# A nanobody against a bacterial NifU C-terminal domain protein

The target is a bacterial NIF system FeS cluster assembly NifU C-terminal domain-containing protein.

Target sequence: MELNQKVKKIIDGVRPAVQADGGDVELVDVNAQTGVVTVRLHGACVGCALADITVHAGLEQRLRKSIPEITAVKVTA

Starting nanobody: EVQLVESGGGLVQPGGSLRLSCAASGRTSIIEFMGWFRQAPGKGRELVASIDIDTGITYYPDSVEGRFTISRDNAKRMVYLQMNSLRAEDTAVYYCAAIDDEYLSFSYQYWGQGTQVTVSS

The site is helical. It combines nonpolar target residues, including Val14, Val18, Ile53 and Val55, with the polar or charged Asp21, Thr54, Gln61, Arg62 and Lys65. The starting nanobody meets it with all three CDR loops and part of its framework. Numbering is sequential along each chain, and residues belong to the binder unless marked as the target's.

All structures and effects here are computed, with each outcome decided by prediction rather than by experiment.

## 1. Phe33 to Ile

Changing Phe33 to Ile in CDR1 puts the mutant far behind in the prediction. The original ring rests against target Gln61 and Arg62, and a smaller, branched side chain may cover them poorly. No reliable binding mode emerges, so the starting sequence remains the working design.

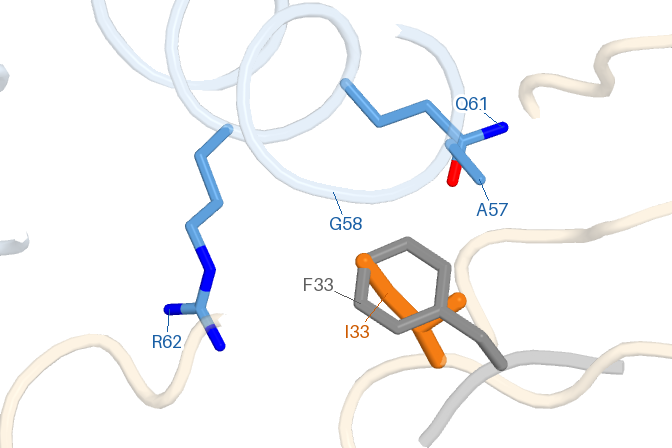
Phe33 to Ile near target Gln61 and Arg62, with the old side chain gray, the new one orange and target residues blue. Only one of the repeated predictions is pictured each time, with dashes for its possible hydrogen bonds; only those that persist from model to model count as bonds in the text.

## 2. Phe33 to Ile and Tyr59 to Trp

Phe33 to Ile combined with Tyr59 to Trp comes out ahead, and both enter the working design. Ile33 only grazes target Gln61. In CDR2, Trp59 gives up tyrosine's hydrogen bond to target His56 but still covers target Ile53, His56, Ala57, Glu60 and Gln61. Since Ile33 alone is disfavored, the recovery traces to tryptophan, whose broader ring probably packs more fully.

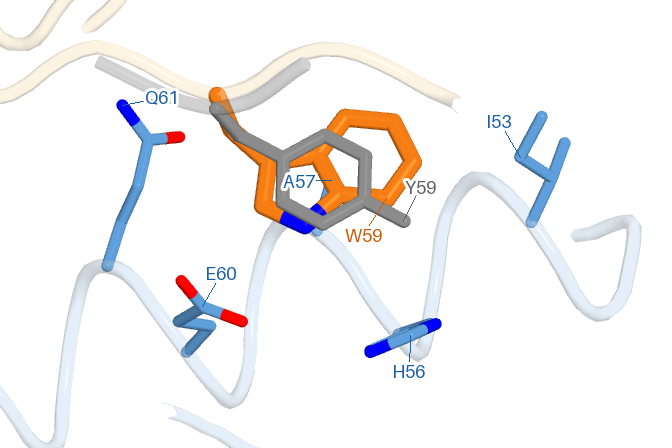
Tyr59 to Trp beside target Ile53, His56 and Gln61.

## 3. Phe106 to Tyr

Predicted binding is much weaker with Phe106 to Tyr in CDR3. Phenylalanine occupies a nonpolar pocket formed by target Val14, Val18, Val55, Gly58 and Leu59. The mutant cannot be placed with confidence, plausibly because the added hydroxyl needs more room and is costly to bury.

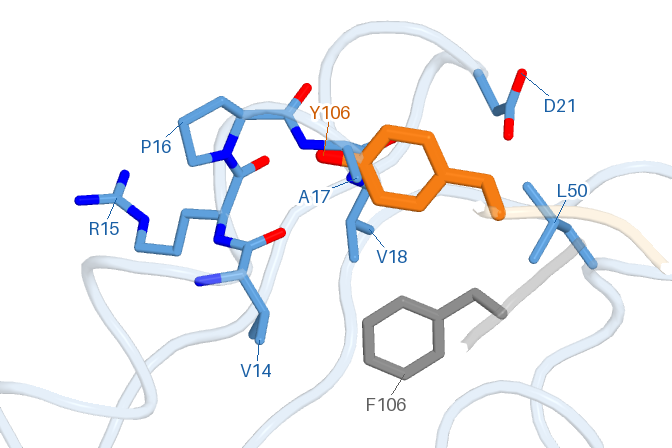
Phe106 to Tyr, overlaid on the earlier pose, near target Val14, Ala17 and Val18.

## 4. Ile33 to Val and Leu104 to Gly

The calculation strongly disfavors Ile33 to Val with Leu104 to Gly. Beforehand, Ile33 brushes target Gln61 and Leu104 leans on target Val14; afterwards, no dependable complex is found. Both substitutions remove nonpolar surface, and glycine may also loosen CDR3, but their effects cannot be separated.

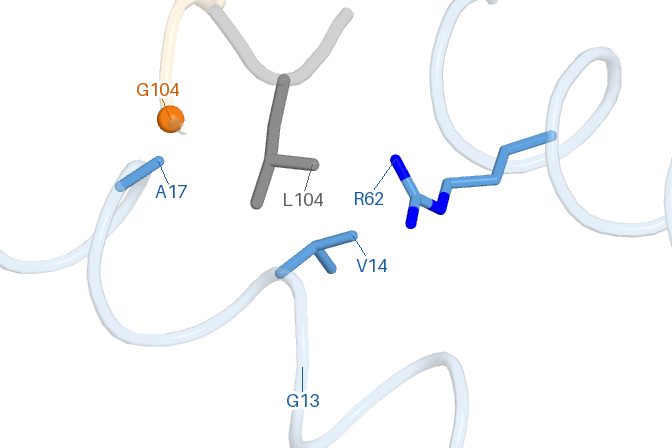
Leu104 to Gly, overlaid on the earlier pose, near target Val14, Ala17 and Arg62.

## 5. Thr55 to Ser

Thr55 to Ser in CDR2 is predicted to be beneficial and is carried forward. Serine keeps the contact with target Lys65, and Asp52 now settles against that lysine too. Removing a methyl group may let the loop fit around it more closely.

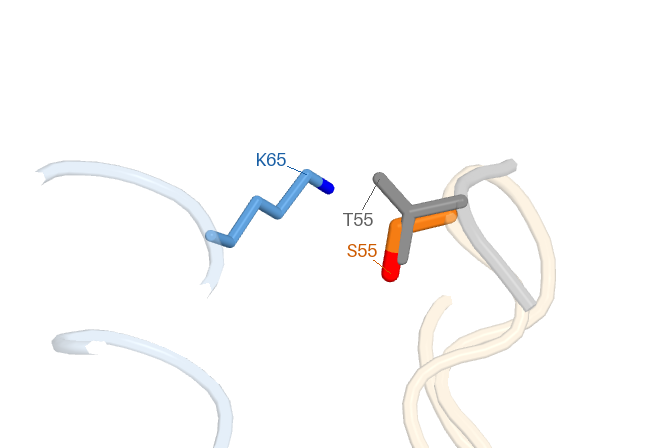
Thr55 to Ser beside target Lys65.

## 6. Met34 to Ile and Ser105 to Gly

Together, Met34 to Ile and Ser105 to Gly are expected to enhance affinity, and both are kept. Position 34 makes no lasting target contact in either form, nor does Ser105. In the mutant, Tyr103, Leu104 and Gly105 all gain backbone hydrogen bonds to target Arg62. Glycine's conformational freedom probably lets CDR3 curl around the arginine, although an indirect contribution from Ile34 remains possible.

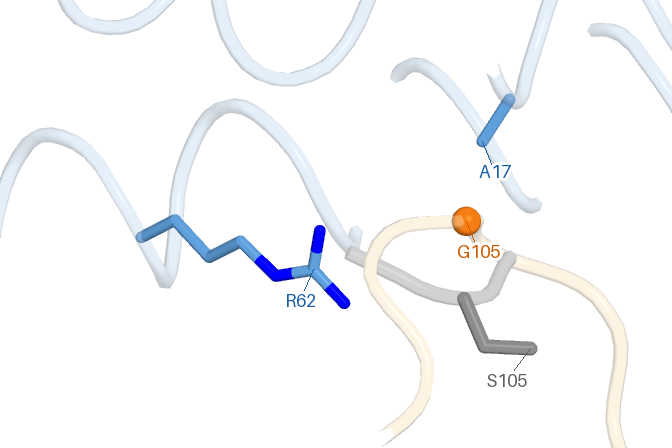
Ser105 to Gly near target Ala17 and Arg62.

## 7. Ile51 to Phe and Trp59 to Glu

The mutant carrying Ile51 to Phe and Trp59 to Glu falls far behind in the prediction. Ile51 scarcely reaches target Gln61, whereas Trp59 covers a broad patch that includes target Glu60. Glutamate would sacrifice that packing and bring like charges together, while Phe51 might crowd CDR2. With no trustworthy pose, either explanation is tentative.

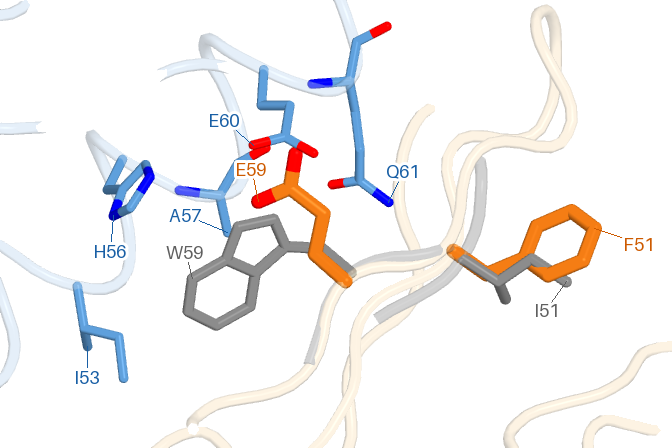
Trp59 to Glu and Ile51 to Phe, overlaid on the earlier pose, with target His56, Glu60 and Gln61.

## 8. Phe106 to Trp and Tyr108 to His

Phe106 to Trp with Tyr108 to His is predicted to be highly deleterious. Trp106 lies against target Leu50 and Ile53, outside the pocket, suggesting that it is too large to enter. His108 lacks tyrosine's contact with target Thr54. The nanobody shifts, costing Ser50 its backbone hydrogen bond to target Gln61 and Ile57 its packing there.

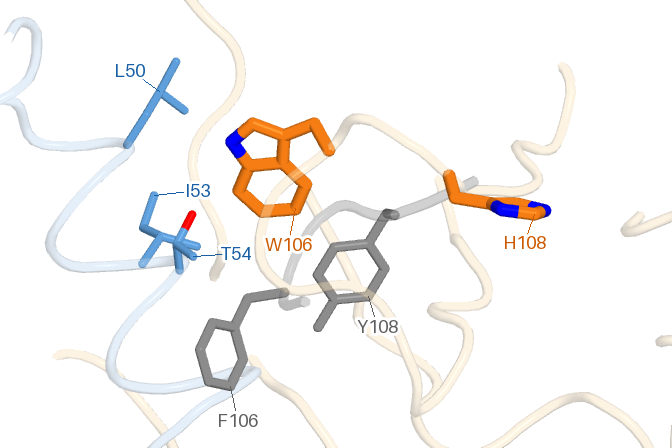
Phe106 to Trp and Tyr108 to His near target Leu50, Ile53 and Thr54, with the old binder overlaid on the new pose.

## 9. Ser55 to Thr and Phe106 to Leu

Pairing Ser55 to Thr with Phe106 to Leu is expected to reduce affinity sharply. Leucine retains only target Val55 and Gly58 among the ring's partners, so it appears to underfill the pocket. Thr55 still touches target Lys65 but reverses a favored substitution. A new salt bridge from Glu32 to that lysine does not compensate.

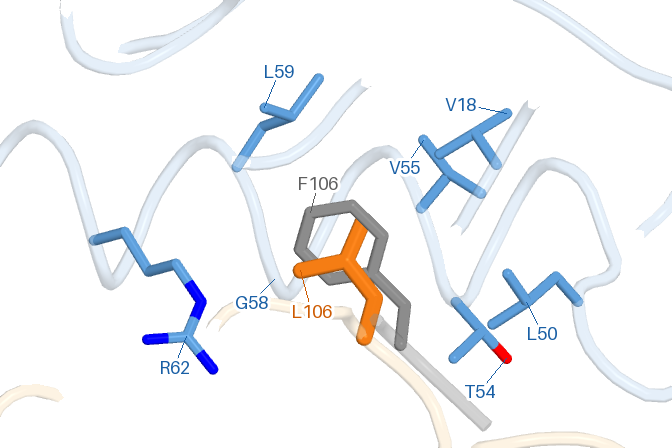
Phe106 to Leu among target Val18, Val55, Gly58 and Leu59.

## 10. Ser55 to Tyr and Phe106 to Ile

With Ser55 to Tyr and Phe106 to Ile, predicted binding is far weaker. The model settles on no convincing arrangement. Branched isoleucine may be a poor replacement for a flat ring in the pocket, and tyrosine may be too bulky where serine meets target Lys65.

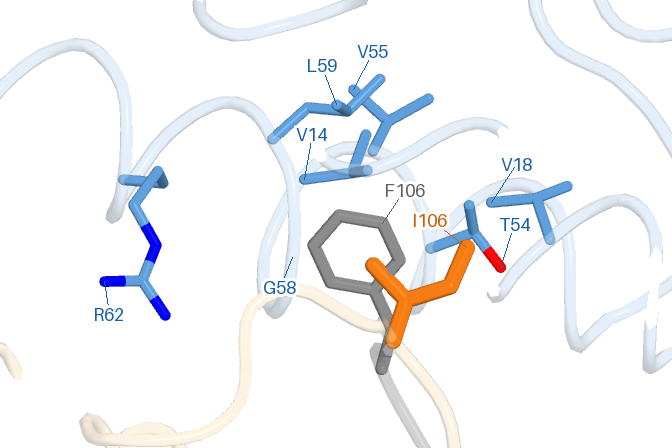
Phe106 to Ile among target Val14, Val18, Val55 and Leu59.

## 11. Asp52 to Gly and Tyr108 to Met

Asp52 to Gly plus Tyr108 to Met is heavily disfavored by the calculation. The salt bridges from both Asp52 and Asp54 to target Lys65 disappear, while Gly52 makes a backbone hydrogen bond to target Gln61. Met108 leaves target Thr54 and merely skims target Ala57. Lost charge pairing and lost packing could both contribute.

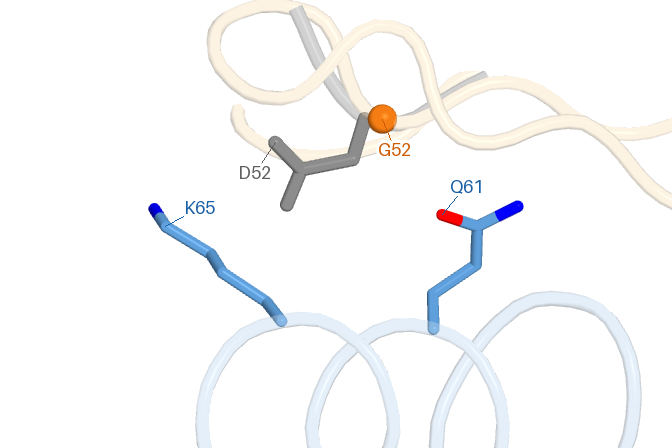
Asp52 to Gly near target Gln61 and Lys65.

## 12. Ser50 to Pro

Ser50 to Pro in CDR2 comes out far behind in the prediction. Serine hydrogen-bonds to target Gln61, and the mutant has no well-defined placement. Proline lacks both a hydroxyl and a backbone amide hydrogen, so it probably breaks this attachment and may distort the strand.

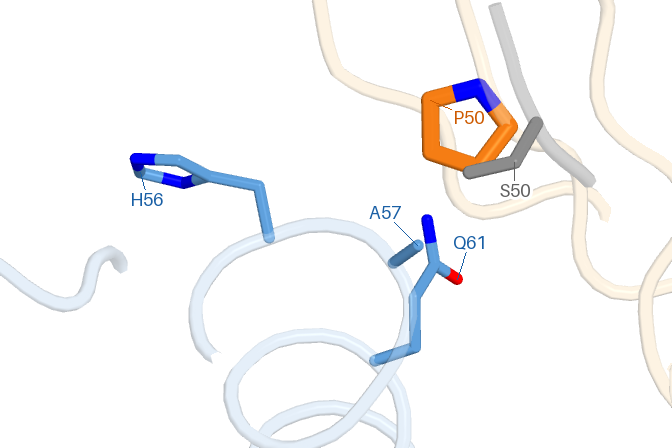
Ser50 to Pro near target His56, Ala57 and Gln61.

## 13. Trp59 to Tyr and Asp100 to Glu

A large loss of affinity is predicted for Trp59 to Tyr with Asp100 to Glu. No reliable complex results. Asp100 has no persistent target contact, so suspicion falls on losing tryptophan's broad packing, especially as this recreates the Ile33 and Tyr59 pairing of mutant 1. An effect of Glu100 on CDR3 cannot be excluded.

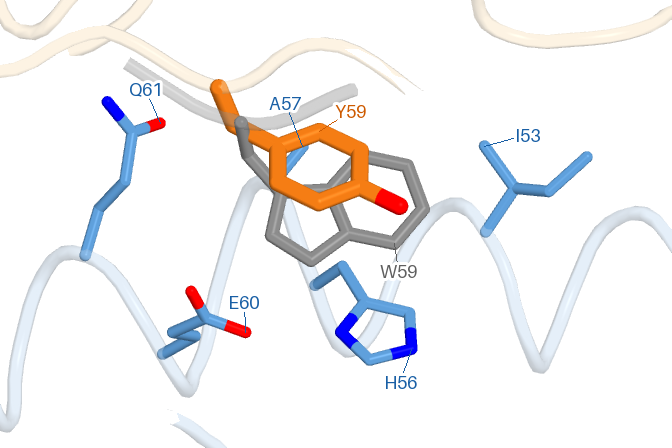
Trp59 to Tyr beside target Ile53, His56 and Gln61.

## 14. Tyr108 to Asn

The calculation strongly disfavors Tyr108 to Asn. The short amide does not maintain tyrosine's contact with target Thr54, and the nanobody moves: framework Phe37 trades target Thr54 for target Ile53, while Ile57 loses its packing against target Gln61. The tyrosine ring seems to help orient the whole interface.

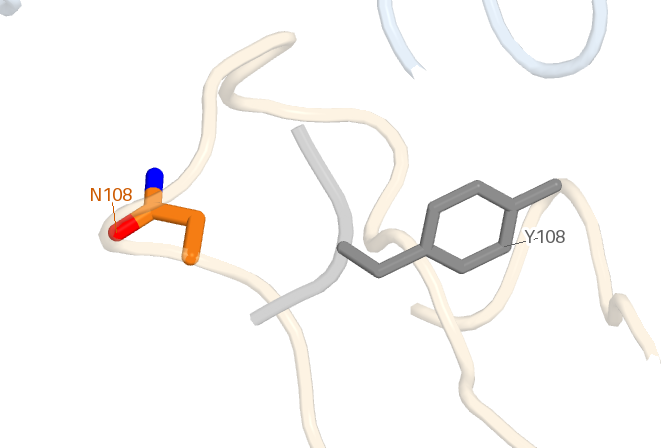
Tyr108 to Asn, with the old binder overlaid on the new pose and no target residue close enough to draw.

## 15. Ser50 to Thr and Leu104 to Gln

Ser50 to Thr with Leu104 to Gln is predicted to be roughly neutral, and the working design is unchanged. Threonine preserves a hydrogen bond to target Gln61, though the backbone one is lost. Gln104 keeps the backbone hydrogen bond to target Arg62, an interaction that need not depend on leucine's side chain.

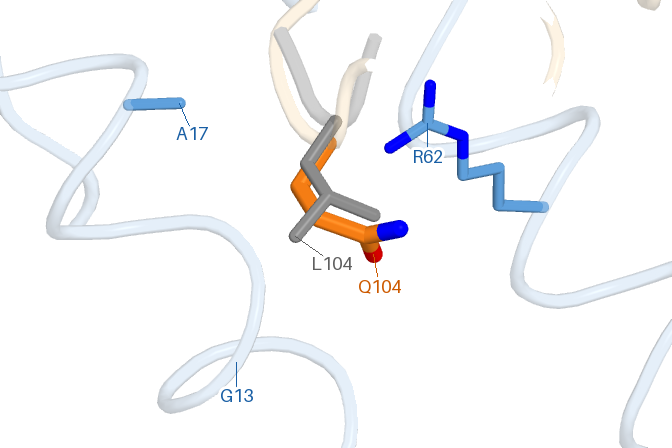
Leu104 to Gln near target Gly13, Ala17 and Arg62.

## 16. Ser107 to Arg

Predicted binding is stronger with Ser107 to Arg, which joins the working design. Serine's hydrogen bond to target Asp21 becomes a salt bridge. The long, positively charged side chain probably complements this carboxylate better than a neutral hydroxyl does.

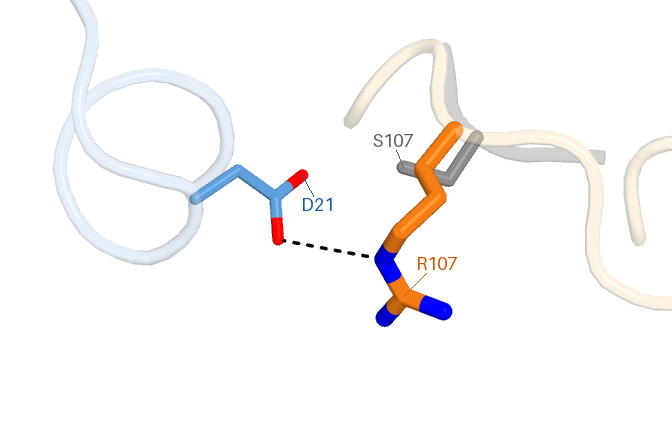
Ser107 to Arg beside target Asp21.

## The final design and what the target wants

Mutant 16 is the best design overall, far ahead of the start in the prediction and with a confidently modelled interface. It carries Phe33 to Ile, Met34 to Ile, Thr55 to Ser, Tyr59 to Trp, Ser105 to Gly and Ser107 to Arg.

Final sequence: EVQLVESGGGLVQPGGSLRLSCAASGRTSIIEIIGWFRQAPGKGRELVASIDIDSGITWYPDSVEGRFTISRDNAKRMVYLQMNSLRAEDTAVYYCAAIDDEYLGFRYQYWGQGTQVTVSS

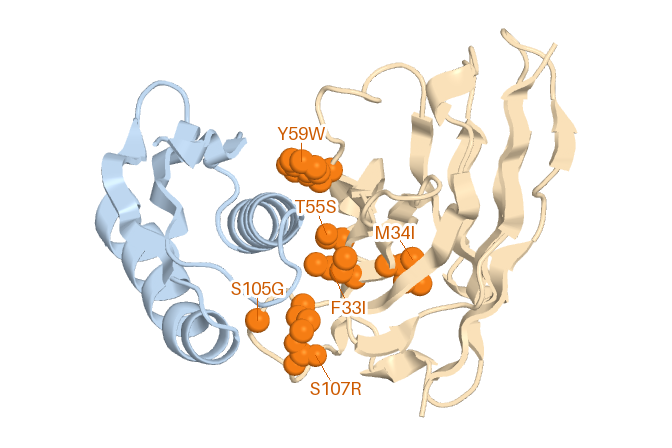
The final complex, with the target pale blue, the binder pale orange and side chains that differ from the start as orange spheres.

The predictions favor an interface built on closely fitted aromatic rings: Phe106 in the valine-lined pocket, Trp59 across the target surface from Ile53 to Gln61, and Tyr108 against target Thr54.

Around these rings, they favor matched polar partners. A small hydroxyl side chain at 50 serves target Gln61, while Asp52, Asp54 and a compact Ser55 surround target Lys65. The backbone of residues 103 to 105, with glycine at 105, engages target Arg62, and Arg107 pairs with target Asp21.

The calculations argue against proline at 50, against replacing Tyr108, and against Ile33 without Trp59. Glycine at 52 or 104 and glutamate at 59 are also suspect, though each appears only alongside another substitution. Above all, they favor keeping Phe106, since every mutant with a larger, more polar or aliphatic residue there, alone or in combination, falls far behind.